The surface this binder covers is a shallow mix of grease and negative charge. At its centre is a nonpolar patch built around a phenylalanine. Glutamates sit on two sides of it, and a short loop closes one edge. The target is a glycosyltransferase 2-like domain-containing protein, and the chain shown may be only one domain of it. The binder is a nanobody, a single antibody domain that reaches its target mainly through three loops, CDR1, CDR2 and CDR3. Every structure and every outcome below is a computer estimate based on predicted interfaces; nothing here has been measured.

Target sequence: MPAHHVLICLPTYGEEVHVNFAFSLLDLTHAFTKADVTYELLHVASSQIVRARNFFANYFLNNPKFTHLLFLDTDMKFPPESVIKLLAADKPITGVAYPFRRFNLDRTIASDDTGLSMRDWLEKHADYTFAPIVNADGDIDFRNGFAEARHIGTGVFLAQREAFEVTQPFTECYSPPKQYESMIPSGKFYGFFETIEEDGVYLGEDVSFCLRARQAGLSIWALIDQTVVHYGASEVSGKYLRAMQLSGKVSS

Starting binder sequence: EVQLAESGGGLVEPGGSLRLSCAASGRISNIQSMGWGRQAPGKQRELVATIYINGVTHYVDSVKGRFTISRDNAKNTVYLQMNSLKPEDTAVYYCNARNMVSKRGVTESWGQGTQVTVSS

Computed backbone of the complex, before any changes:
């Protein structure tokens, strides 16, 4: 009898995935088979990510056969062994720390950055979807690649059934949106990912869920030693004269 | 406010059992969970067992299978049955309650604590 039955939840915009996500997902299914982990896939095409994540969580609760919920954002390439490590950690809420797909290009190159390759510089200075808990010295404690976090992103995110059951009393209960009614037979739609305002600041749905879960008494853990590629559009703009001026190849 | 009154601590031999009780009074209508934390000398307080209003229970790994939390809703009382006690279970045990203050606000209340000592 397999100990794990995973609901793989794929929110998509326009029912599209990155091709390297598709390869990552195929590799994951092979890794699951090898590890005797069973799974089912469920996708929702929606421009309203909060409603999609709440649907997945409530569908999960209405289907007791699933032991774990796995969110995968379809604009990523991820190592399948990362998910196996999340399962093996056996914690209610885990995820992989990954970079945002936008860089703060206004950052000044510091003196301790000289000698870094551009790849190393970008990795050092990317913003990550992870807010660590730090020790008294201001350092991150980690073991086997895991660090405790105040919140994590949902791009590679694994939750045990317990995570939702424990958090549920701290959520508002609604009727399911009409489009989901037939798939939520309990008639109860809990706002696990409903956004929270904290001190006048709207939090993202991922941060809001994590705050709710921590308020319910759960700890959150991030796998911080894995490489995830986060695909997105970027712009490269330039004025050739400016580039030559910055190189010192053209006077005033 | 919520007032929490613990009882049941004491001295016990390794392998023995104790049952802790915690009665809640005051503003109890917004309690979403009750539980027990413990604090050993020189260590941070850790939650060891929680029971939620929906009946779900949660335990830290070090006590799973040995400790059982239960609730008497009529008396607003939670119990912690502690079996197979080990010297490392020695700590002050504090009753805990989590209240919804607002739609997204939660406050925590703690009791005065009761000493549990496991020694031969």
């Amino acid at each position: 009898m397999p100990a794990h039955h995973v609901l793989i939840c794929l929110p998509t915009y326009g029912e599209e995935v990155h091709v390297n996500f598709a390869f990552s997902l195929l590799d994951l299914t092979h890794a699951f088979t090898k590890a005797d982990v069973t799974y089912e896939l469920l996708h929702v095409a929606s421009s309203q990510i909060v409603r999609a994540r709440n649907f997945f969580a409530n569908y999960f609760l209405n289907n007791p056969k699933f032991t774990h919920l796995l969110f995968l954002d379809t604009d990523m390439k991820f190592p399948p062994e990362s998910v196996i490590k999340l399962l093996a950690a056996d914690k209610p809420i885990t995820g992989v720390a990954y970079p945002f797909r936008r860089f703060n290009l206004d950052r000044t190159i510091a003196s301790d950055d000289t000698g870094l390759s551009m790849r190393d510089w970008l990795e050092k200075h990317a913003d990550y979807t992870f807010a660590p808990i730090v020790n008294a010295d201001g350092d991150i404690d980690f073991r086997n690649g895991f660090a405790e976090a105040r919140h994590i992103g949902t791009g590679v995110f694994l939750a045990q059934r317990e995570a939702f059951e424990v958090t549920q009393p701290f959520t508002e209960c609604y009727s399911p949106p009409k489009q989901y009614e037939s798939m939520i037979p309990s008639g109860k739609f809990y706002g696990f990912f409903e956004t929270i305002e904290e001190d006048g600041v709207y939090l993202g749905e991922d941060v809001s869920f994590c705050l709710r879960a921590r308020q319910a008494g759960l700890s959150i853990w991030a796998l911080i030693d894995q490489t995830v590629v986060h695909y997105g559009a970027s712009e490269v703009s330039g004025k050739y004269l400016r580039a030559m001026q910055l190189s010192g190849k053209v006077s005033s | 406010e919520v007032q929490l009154a613990e009882s049941g601590g004491g001295l016990v031999e390794p392998g023995g059992s104790l049952r802790l009780s915690c009665a809640a009074s005051g503003r109890i209508s917004n309690i979403q969970s009750m539980g027990w934390g413990r604090q050993a000398p020189g260590k941070q307080r850790e939650l060891v067992a929680t029971i939620y209003i929906n009946g779900v229970t949660h335990y830290v790994d070090s006590v799973k299978g040995r400790f059982t939390i239960s609730r008497d809703n009529a008396k607003n009382t939670v119990y912690l049955q502690m079996n197979s006690l080990k010297p490392e279970d020695t700590a002050v045990y504090y009753c805990n309650a989590r209240n919804m203050v607002s739609k997204r606000g939660v406050t925590e209340s703690w009791g005065q604590g009761t000493q549990v000592t496991v020694s031969s």

Numbering is sequential along each chain. On the target, helix residues V166, P169, F170 and A216 form the nonpolar patch. E162 and E165 lie on one side of it, and strand residues I196, E197 and E198 on another. P92, G217 and L218 belong to loops. In the starting model, binder CDR2 lies over the helices, with Y52 and N54 both hydrogen-bonding there, while CDR3 runs from F170 towards the strands. The starting design is the first current lead.

### Variant 1: R98N

The change is in CDR3. In the current lead, binder R98 lies against target F170 and A216, and its side chain hydrogen-bonds to the backbone of Q215. Asparagine is still polar, but shorter and uncharged.

Seemingly, the R98N variant's predicted affinity for the target is much lower than that of the current lead. N98 keeps only F170, the modelled binding pose moves, and R104 elsewhere in CDR3 loses I196. The likely reason is length: asparagine appears too short to hold both the patch and the Q215 backbone. R98 stays.

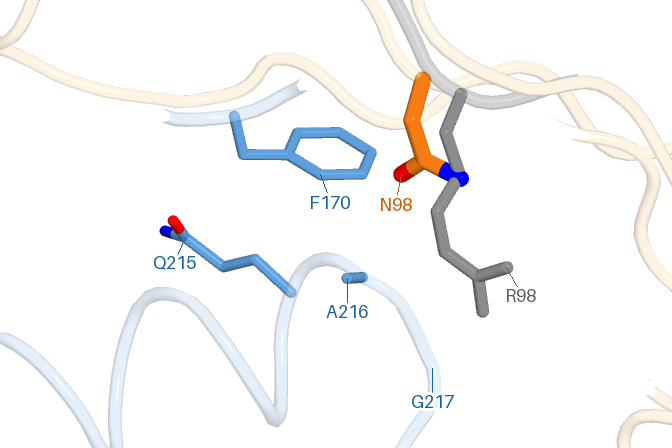
Close-up of R98N, with the old side chain in gray, the new one in orange and target residues F170, Q215, A216 and G217 in blue. The close-ups each come from a single predicted structure, whose polar contacts are dashed; the text goes by what most predictions agree on, which may be fewer bonds.

### Variant 2: Q32F

Binder Q32, in CDR1, rests against target F170. The change replaces a polar side chain with an aromatic one.

Predicted affinity class for Q32F: compromised. F32 touches both F170 and A216, but the pose moves. Y52 loses F170 and A216, and N54 loses its hydrogen bond to the backbone of E165, while V56 and H58 pick up some new contacts. The bulky ring probably gains its place at the expense of its CDR2 neighbours. Q32 stays.

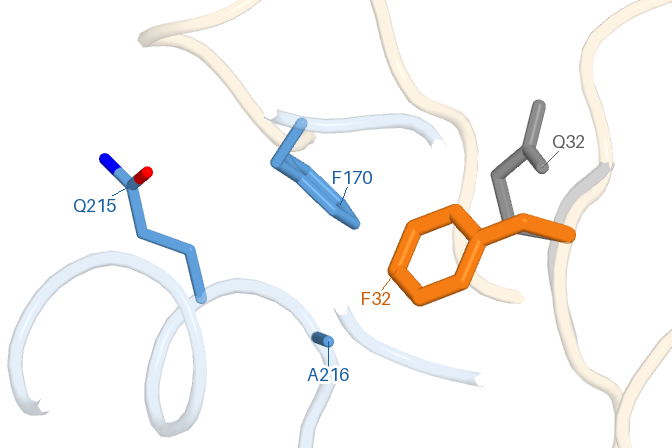
Close-up of Q32F, with the old binder laid onto the new pose and target residues F170, Q215 and A216 shown.

### Variant 3: Y52F

Binder Y52, in CDR2, covers target V166, F170 and A216, and its side chain hydrogen-bonds to the backbone of A216. The change removes only the hydroxyl group.

The Y52F substitution is predicted to reduce affinity for the target. F52 keeps all three nonpolar contacts and adds P169, but without a hydroxyl it cannot make the bond to A216. R98 now bonds to that backbone instead, which does not appear to compensate. The lost hydroxyl is the simplest explanation. Y52 stays.

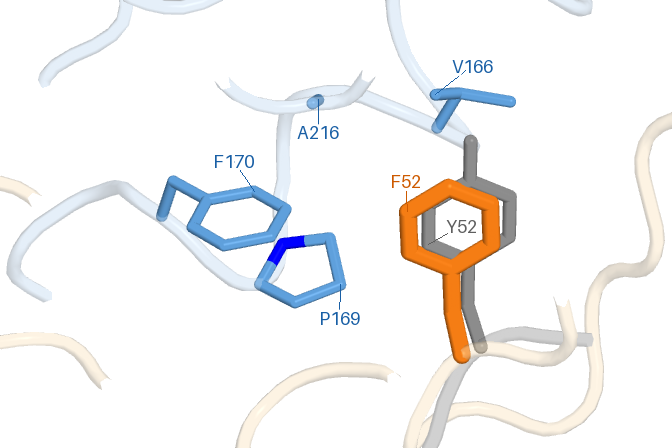
Close-up of Y52F, with target residues V166, P169, F170 and A216 shown.

### Variant 4: H58R

Binder H58, in CDR2, hydrogen-bonds to target E162 and lies against it. Arginine is longer and carries a full positive charge.

Once H58R is introduced, the interaction between this binder and the target is predicted to strengthen. R58 forms a salt bridge with E162 and also reaches L218. Two contacts disappear elsewhere, V56 with E165 and R104 with I196, while Q32 gains P169. A firm positive charge facing a glutamate is the likely benefit. H58R is carried forward, and the current lead now has R58.

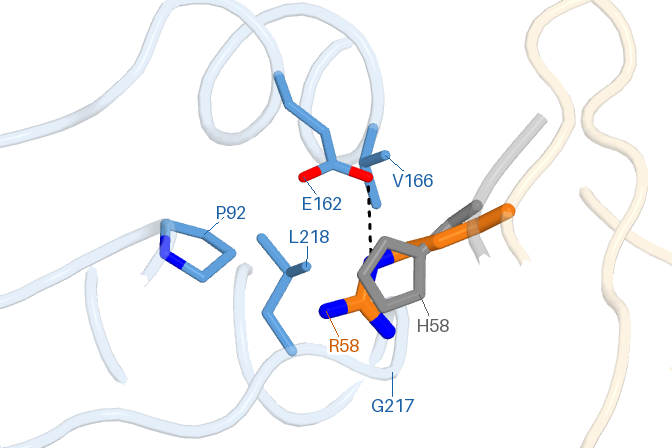
Close-up of H58R, with target residues P92, E162, V166, G217 and L218 shown.

### Variant 5: R98L

Position 98 is changed again, now on the R58 background. Binder R98 still touches target F170 and A216 and bonds to the backbone of Q215. Leucine offers a nonpolar side chain with no charge and no hydrogen bonding.

Following R98L, the complex with the target is predicted to be less stable. L98 keeps both F170 and A216, so the nonpolar contact survives and the bond to Q215 does not. New contacts from V56 to E165 and from R58 to the backbone of G217 do not rescue it. This suggests that the polar end of the arginine matters as well as its bulk. R98 stays.

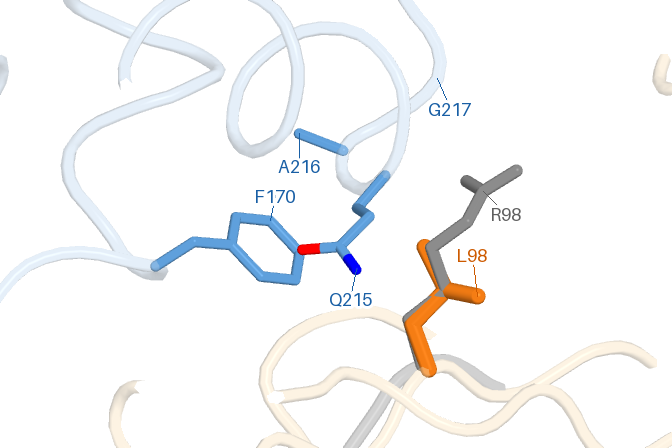
Close-up of R98L, with target residues F170, Q215, A216 and G217 shown.

### Variant 6: R104I

Binder R104, in CDR3, has only a marginal contact with target E197 in the current lead. The change swaps a long charged side chain for a compact nonpolar one.

R104I vs. the current lead: predicted stronger. I104 settles among I196, E198, V201, L203 and L211, and its backbone hydrogen-bonds to Q215. Nearby, S102 and the backbone of K103 both bond to E198, although K103 gives up its salt bridge with E194. Isoleucine suits this largely nonpolar pocket, which is the probable reason. R104I is carried forward alongside H58R.

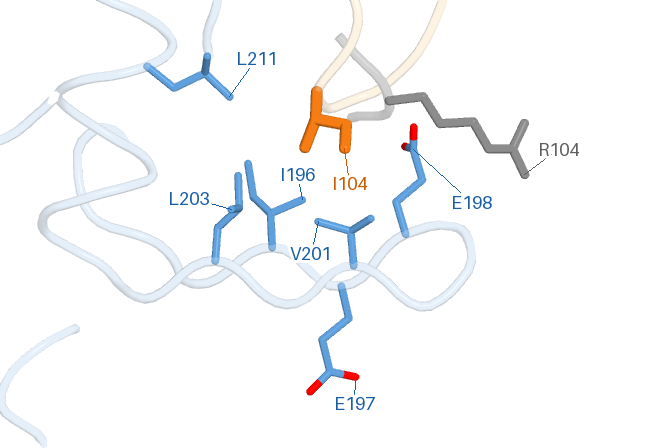
Close-up of R104I, with target residues I196, E197, E198, V201, L203 and L211 shown.

### Variant 7: M100Q

Binder M100, in CDR3, lies against target F170. Glutamine is of similar length but polar.

Seemingly, the M100Q variant's predicted affinity for the target is lower than that of the current lead. Q100 loses F170 and has only a faint contact with Q215. A polar side chain is probably a poor partner for the exposed aromatic ring. M100 stays.

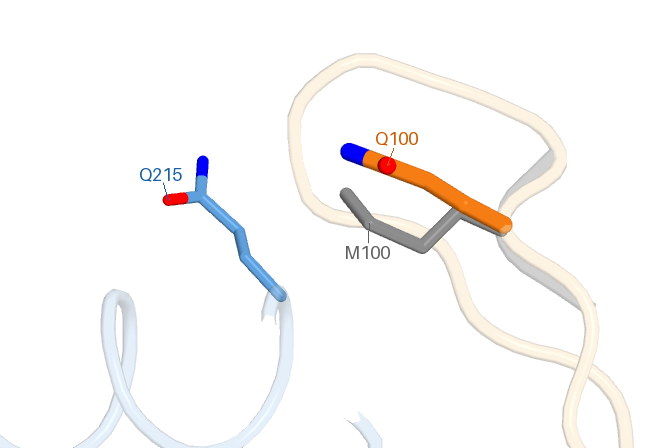
Close-up of M100Q, with the old binder laid onto the new pose and target residue Q215 shown.

### Variant 8: S33R

Binder S33, in CDR1, is small and only grazes target F170. The change puts a large, charged side chain in its place.

Predicted affinity class for S33R: severely compromised. R33 does find partners, hydrogen-bonding to the backbone of G217 and to S219. But the pose moves, Q32 and Y52 both come away from F170, and Y52 loses its bond to the backbone of A216. The arginine is probably too large for this spot, so its own new bonds come at the cost of established ones. S33 stays.

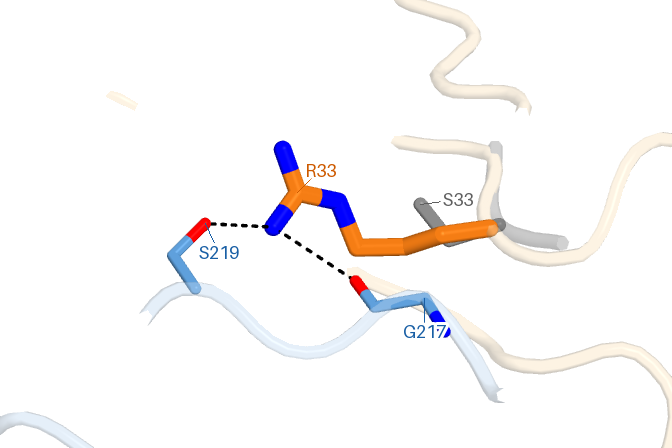
Close-up of S33R, with the old binder laid onto the new pose and target residues G217 and S219 shown.

### Variant 9: R58Y

This change revisits position 58, where binder R58 makes a salt bridge with target E162 and touches L218. Tyrosine is bulky and aromatic, but neutral.

The R58Y substitution is predicted to reduce affinity for the target. Y58 touches P92, E162 and L218, so it gains a neighbour but loses the salt bridge. Bonds from R98 to the backbone of A216, and from S102 and K103 to E198, also vanish. Loss of charge opposite E162 is the likeliest local cause. R58 stays.

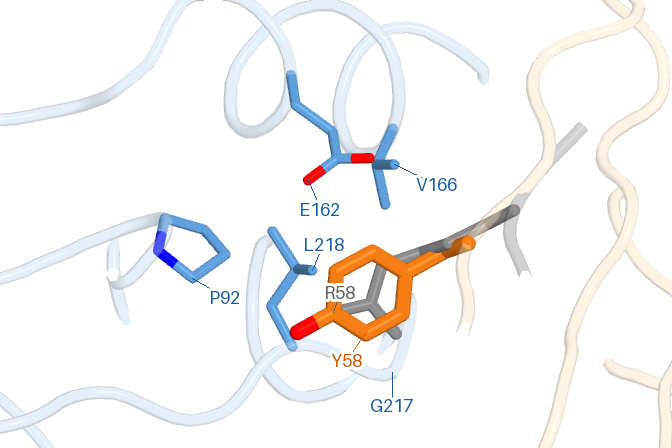
Close-up of R58Y, with target residues P92, E162, V166, G217 and L218 shown.

### Variant 10: K103L

Binder K103, in CDR3, hydrogen-bonds to target E198 through its backbone. The change leaves the backbone in place but replaces a positive side chain with a nonpolar one.

Once K103L is introduced, the interaction between this binder and the target is predicted to weaken greatly. L103 lies against E198 without the backbone bond, and R98 loses its bond to the backbone of A216. A nonpolar side chain is a poor match for a glutamate, though the contacts alone do not fully account for so large a drop. K103 stays.

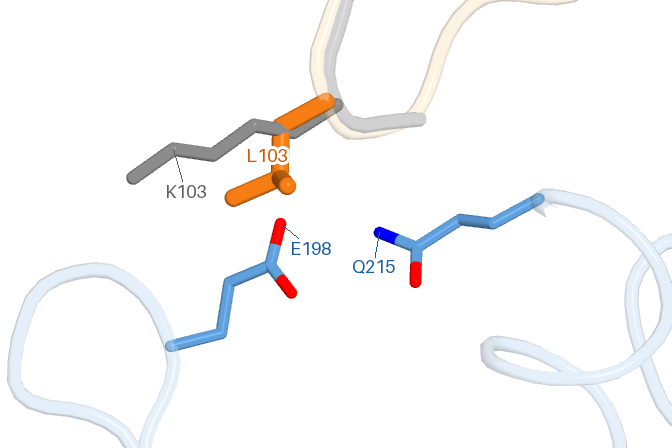
Close-up of K103L, with the old binder laid onto the new pose and target residues E198 and Q215 shown.

### Variant 11: N54G

Binder N54, in CDR2, bonds through its side chain to target Q168 and to the backbone of E165, and it also touches P169. Glycine has no side chain to do any of this.

Following N54G, the complex with the target is predicted to be much less stable. G54 keeps no lasting contact with the target, and R98 again loses the backbone of A216. The missing side-chain bonds are the likely reason. N54 stays.

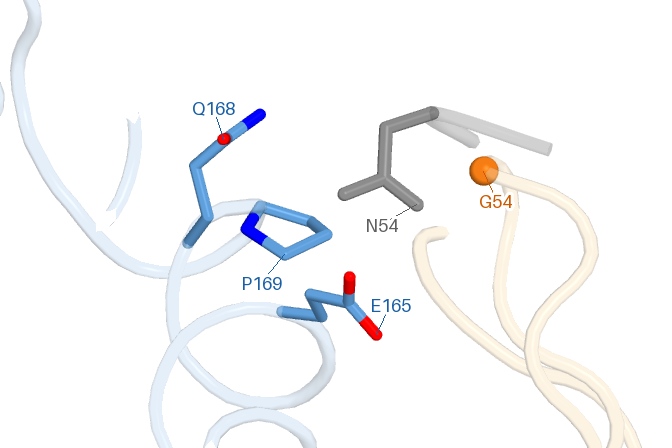
Close-up of N54G, with target residues E165, Q168 and P169 shown.

### Variant 12: R98H

In the current lead, binder R98 touches target F170 and A216 and bonds to the backbone of both Q215 and A216. Histidine is shorter, with a ring that can still hydrogen-bond.

R98H vs. the current lead: predicted weaker. H98 keeps F170 but loses A216 and both backbone bonds. As with asparagine, reach seems to be the problem. R98 stays.

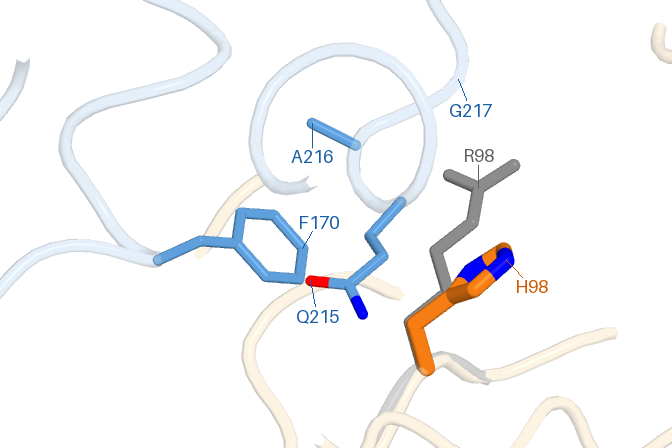
Close-up of R98H, with target residues F170, Q215, A216 and G217 shown.

### Variant 13: Q32K

Position 32 comes up again. Binder Q32 touches target F170, and lysine is longer and positively charged.

Seemingly, the Q32K variant's predicted affinity for the target is higher than that of the current lead. K32 touches P169 as well as F170, and the backbone of K103 gains a bond to R212. The longer side chain may help by covering more of the patch, but these are modest gains and the contacts explain the result only in part. Q32K is carried forward, joining H58R and R104I.

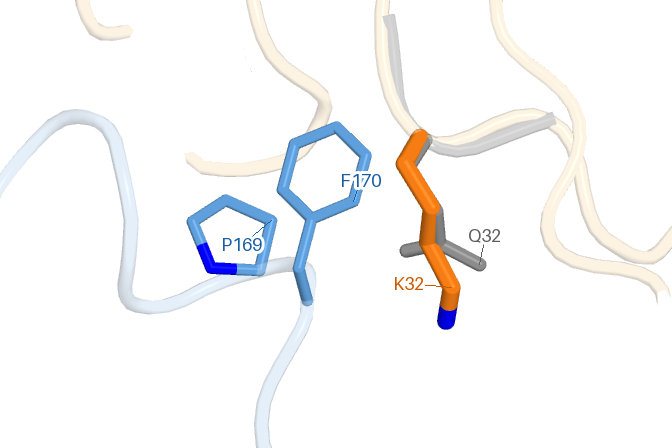
Close-up of Q32K, with target residues P169 and F170 shown.

### Variant 14: N54M

Binder N54 still bonds to target Q168 and the backbone of E165, and touches P169. Methionine offers more nonpolar bulk but none of the polarity.

Predicted affinity class for N54M: severely compromised. M54 keeps P169 and loses both hydrogen bonds. Since contact with P169 survives here, the polar bonds look like the more important part of N54's role. N54 stays.

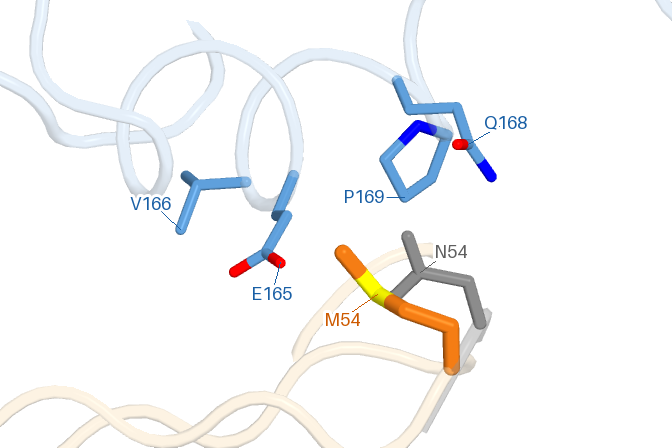
Close-up of N54M, with target residues E165, V166, Q168 and P169 shown.

### Variant 15: K32F

Binder K32 touches target P169 and F170. Phenylalanine is now tried at this position on the newer background.

The K32F substitution is predicted to reduce affinity for the target. F32 touches P169, F170 and A216, yet Y52 and R98 both lose F170, and R98 loses its bond to the backbone of Q215. New CDR3 contacts with I196, R212 and Q215 do not make up for this. Again the ring probably crowds its neighbours. K32 stays.

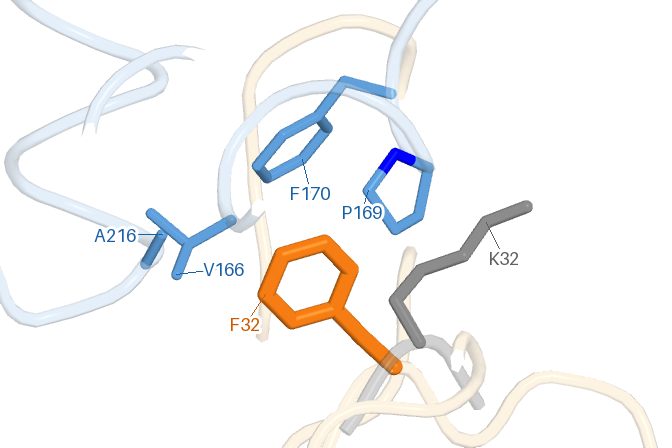
Close-up of K32F, with target residues V166, P169, F170 and A216 shown.

### The final design

The last lead is the overall best: the starting design with Q32K/H58R/R104I. It is predicted to bind far better than the start, and the model is confident in its interface.

Final binder sequence: EVQLAESGGGLVEPGGSLRLSCAASGRISNIKSMGWGRQAPGKQRELVATIYINGVTRYVDSVKGRFTISRDNAKNTVYLQMNSLKPEDTAVYYCNARNMVSKIGVTESWGQGTQVTVSS

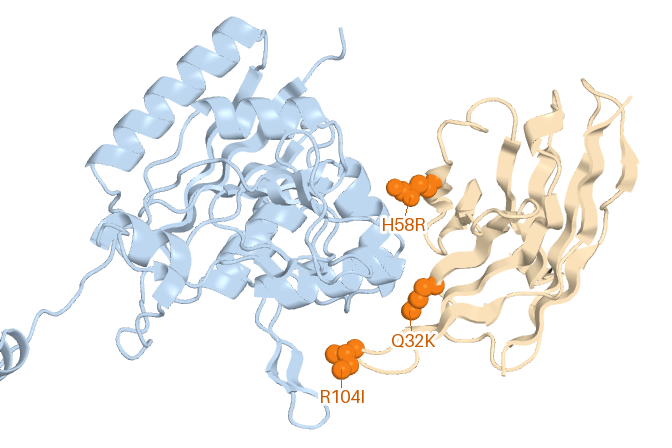
The whole final complex, with the target in pale blue, the binder in pale orange and the side chains that differ from the start as orange spheres.

### What this target wants from a binder

The predictions favor a binder that covers the F170 patch while satisfying the polar groups around it. Position 98 needs arginine's combination of reach and hydrogen bonding: asparagine, histidine and leucine each lose part of it. Position 52 favors tyrosine, whose hydroxyl bonds to the A216 backbone. Position 54 favors asparagine, because neither glycine nor methionine replaces its bonds to Q168 and the E165 backbone. Position 100 favors nonpolar methionine over glutamine against F170.

Around the edge, charge and shape matter. Position 58 favors arginine opposite E162, ahead of histidine and tyrosine. Position 104 favors isoleucine, which fits the pocket near I196 and L211. Position 103 favors lysine over leucine beside E198, for reasons only partly visible in the contacts. Position 32 favors lysine, with the same caution, and phenylalanine falls short there on both backgrounds tried.

What to avoid is bulk that displaces its neighbours, as with phenylalanine at 32 or arginine at 33, and nonpolar swaps that give up hydrogen bonds. A new contact is worth little in these predictions if Y52, N54 or R98 loses its hold. I53, V56 and V106 also touch the target, but no change was tried at them, so their preferences remain open.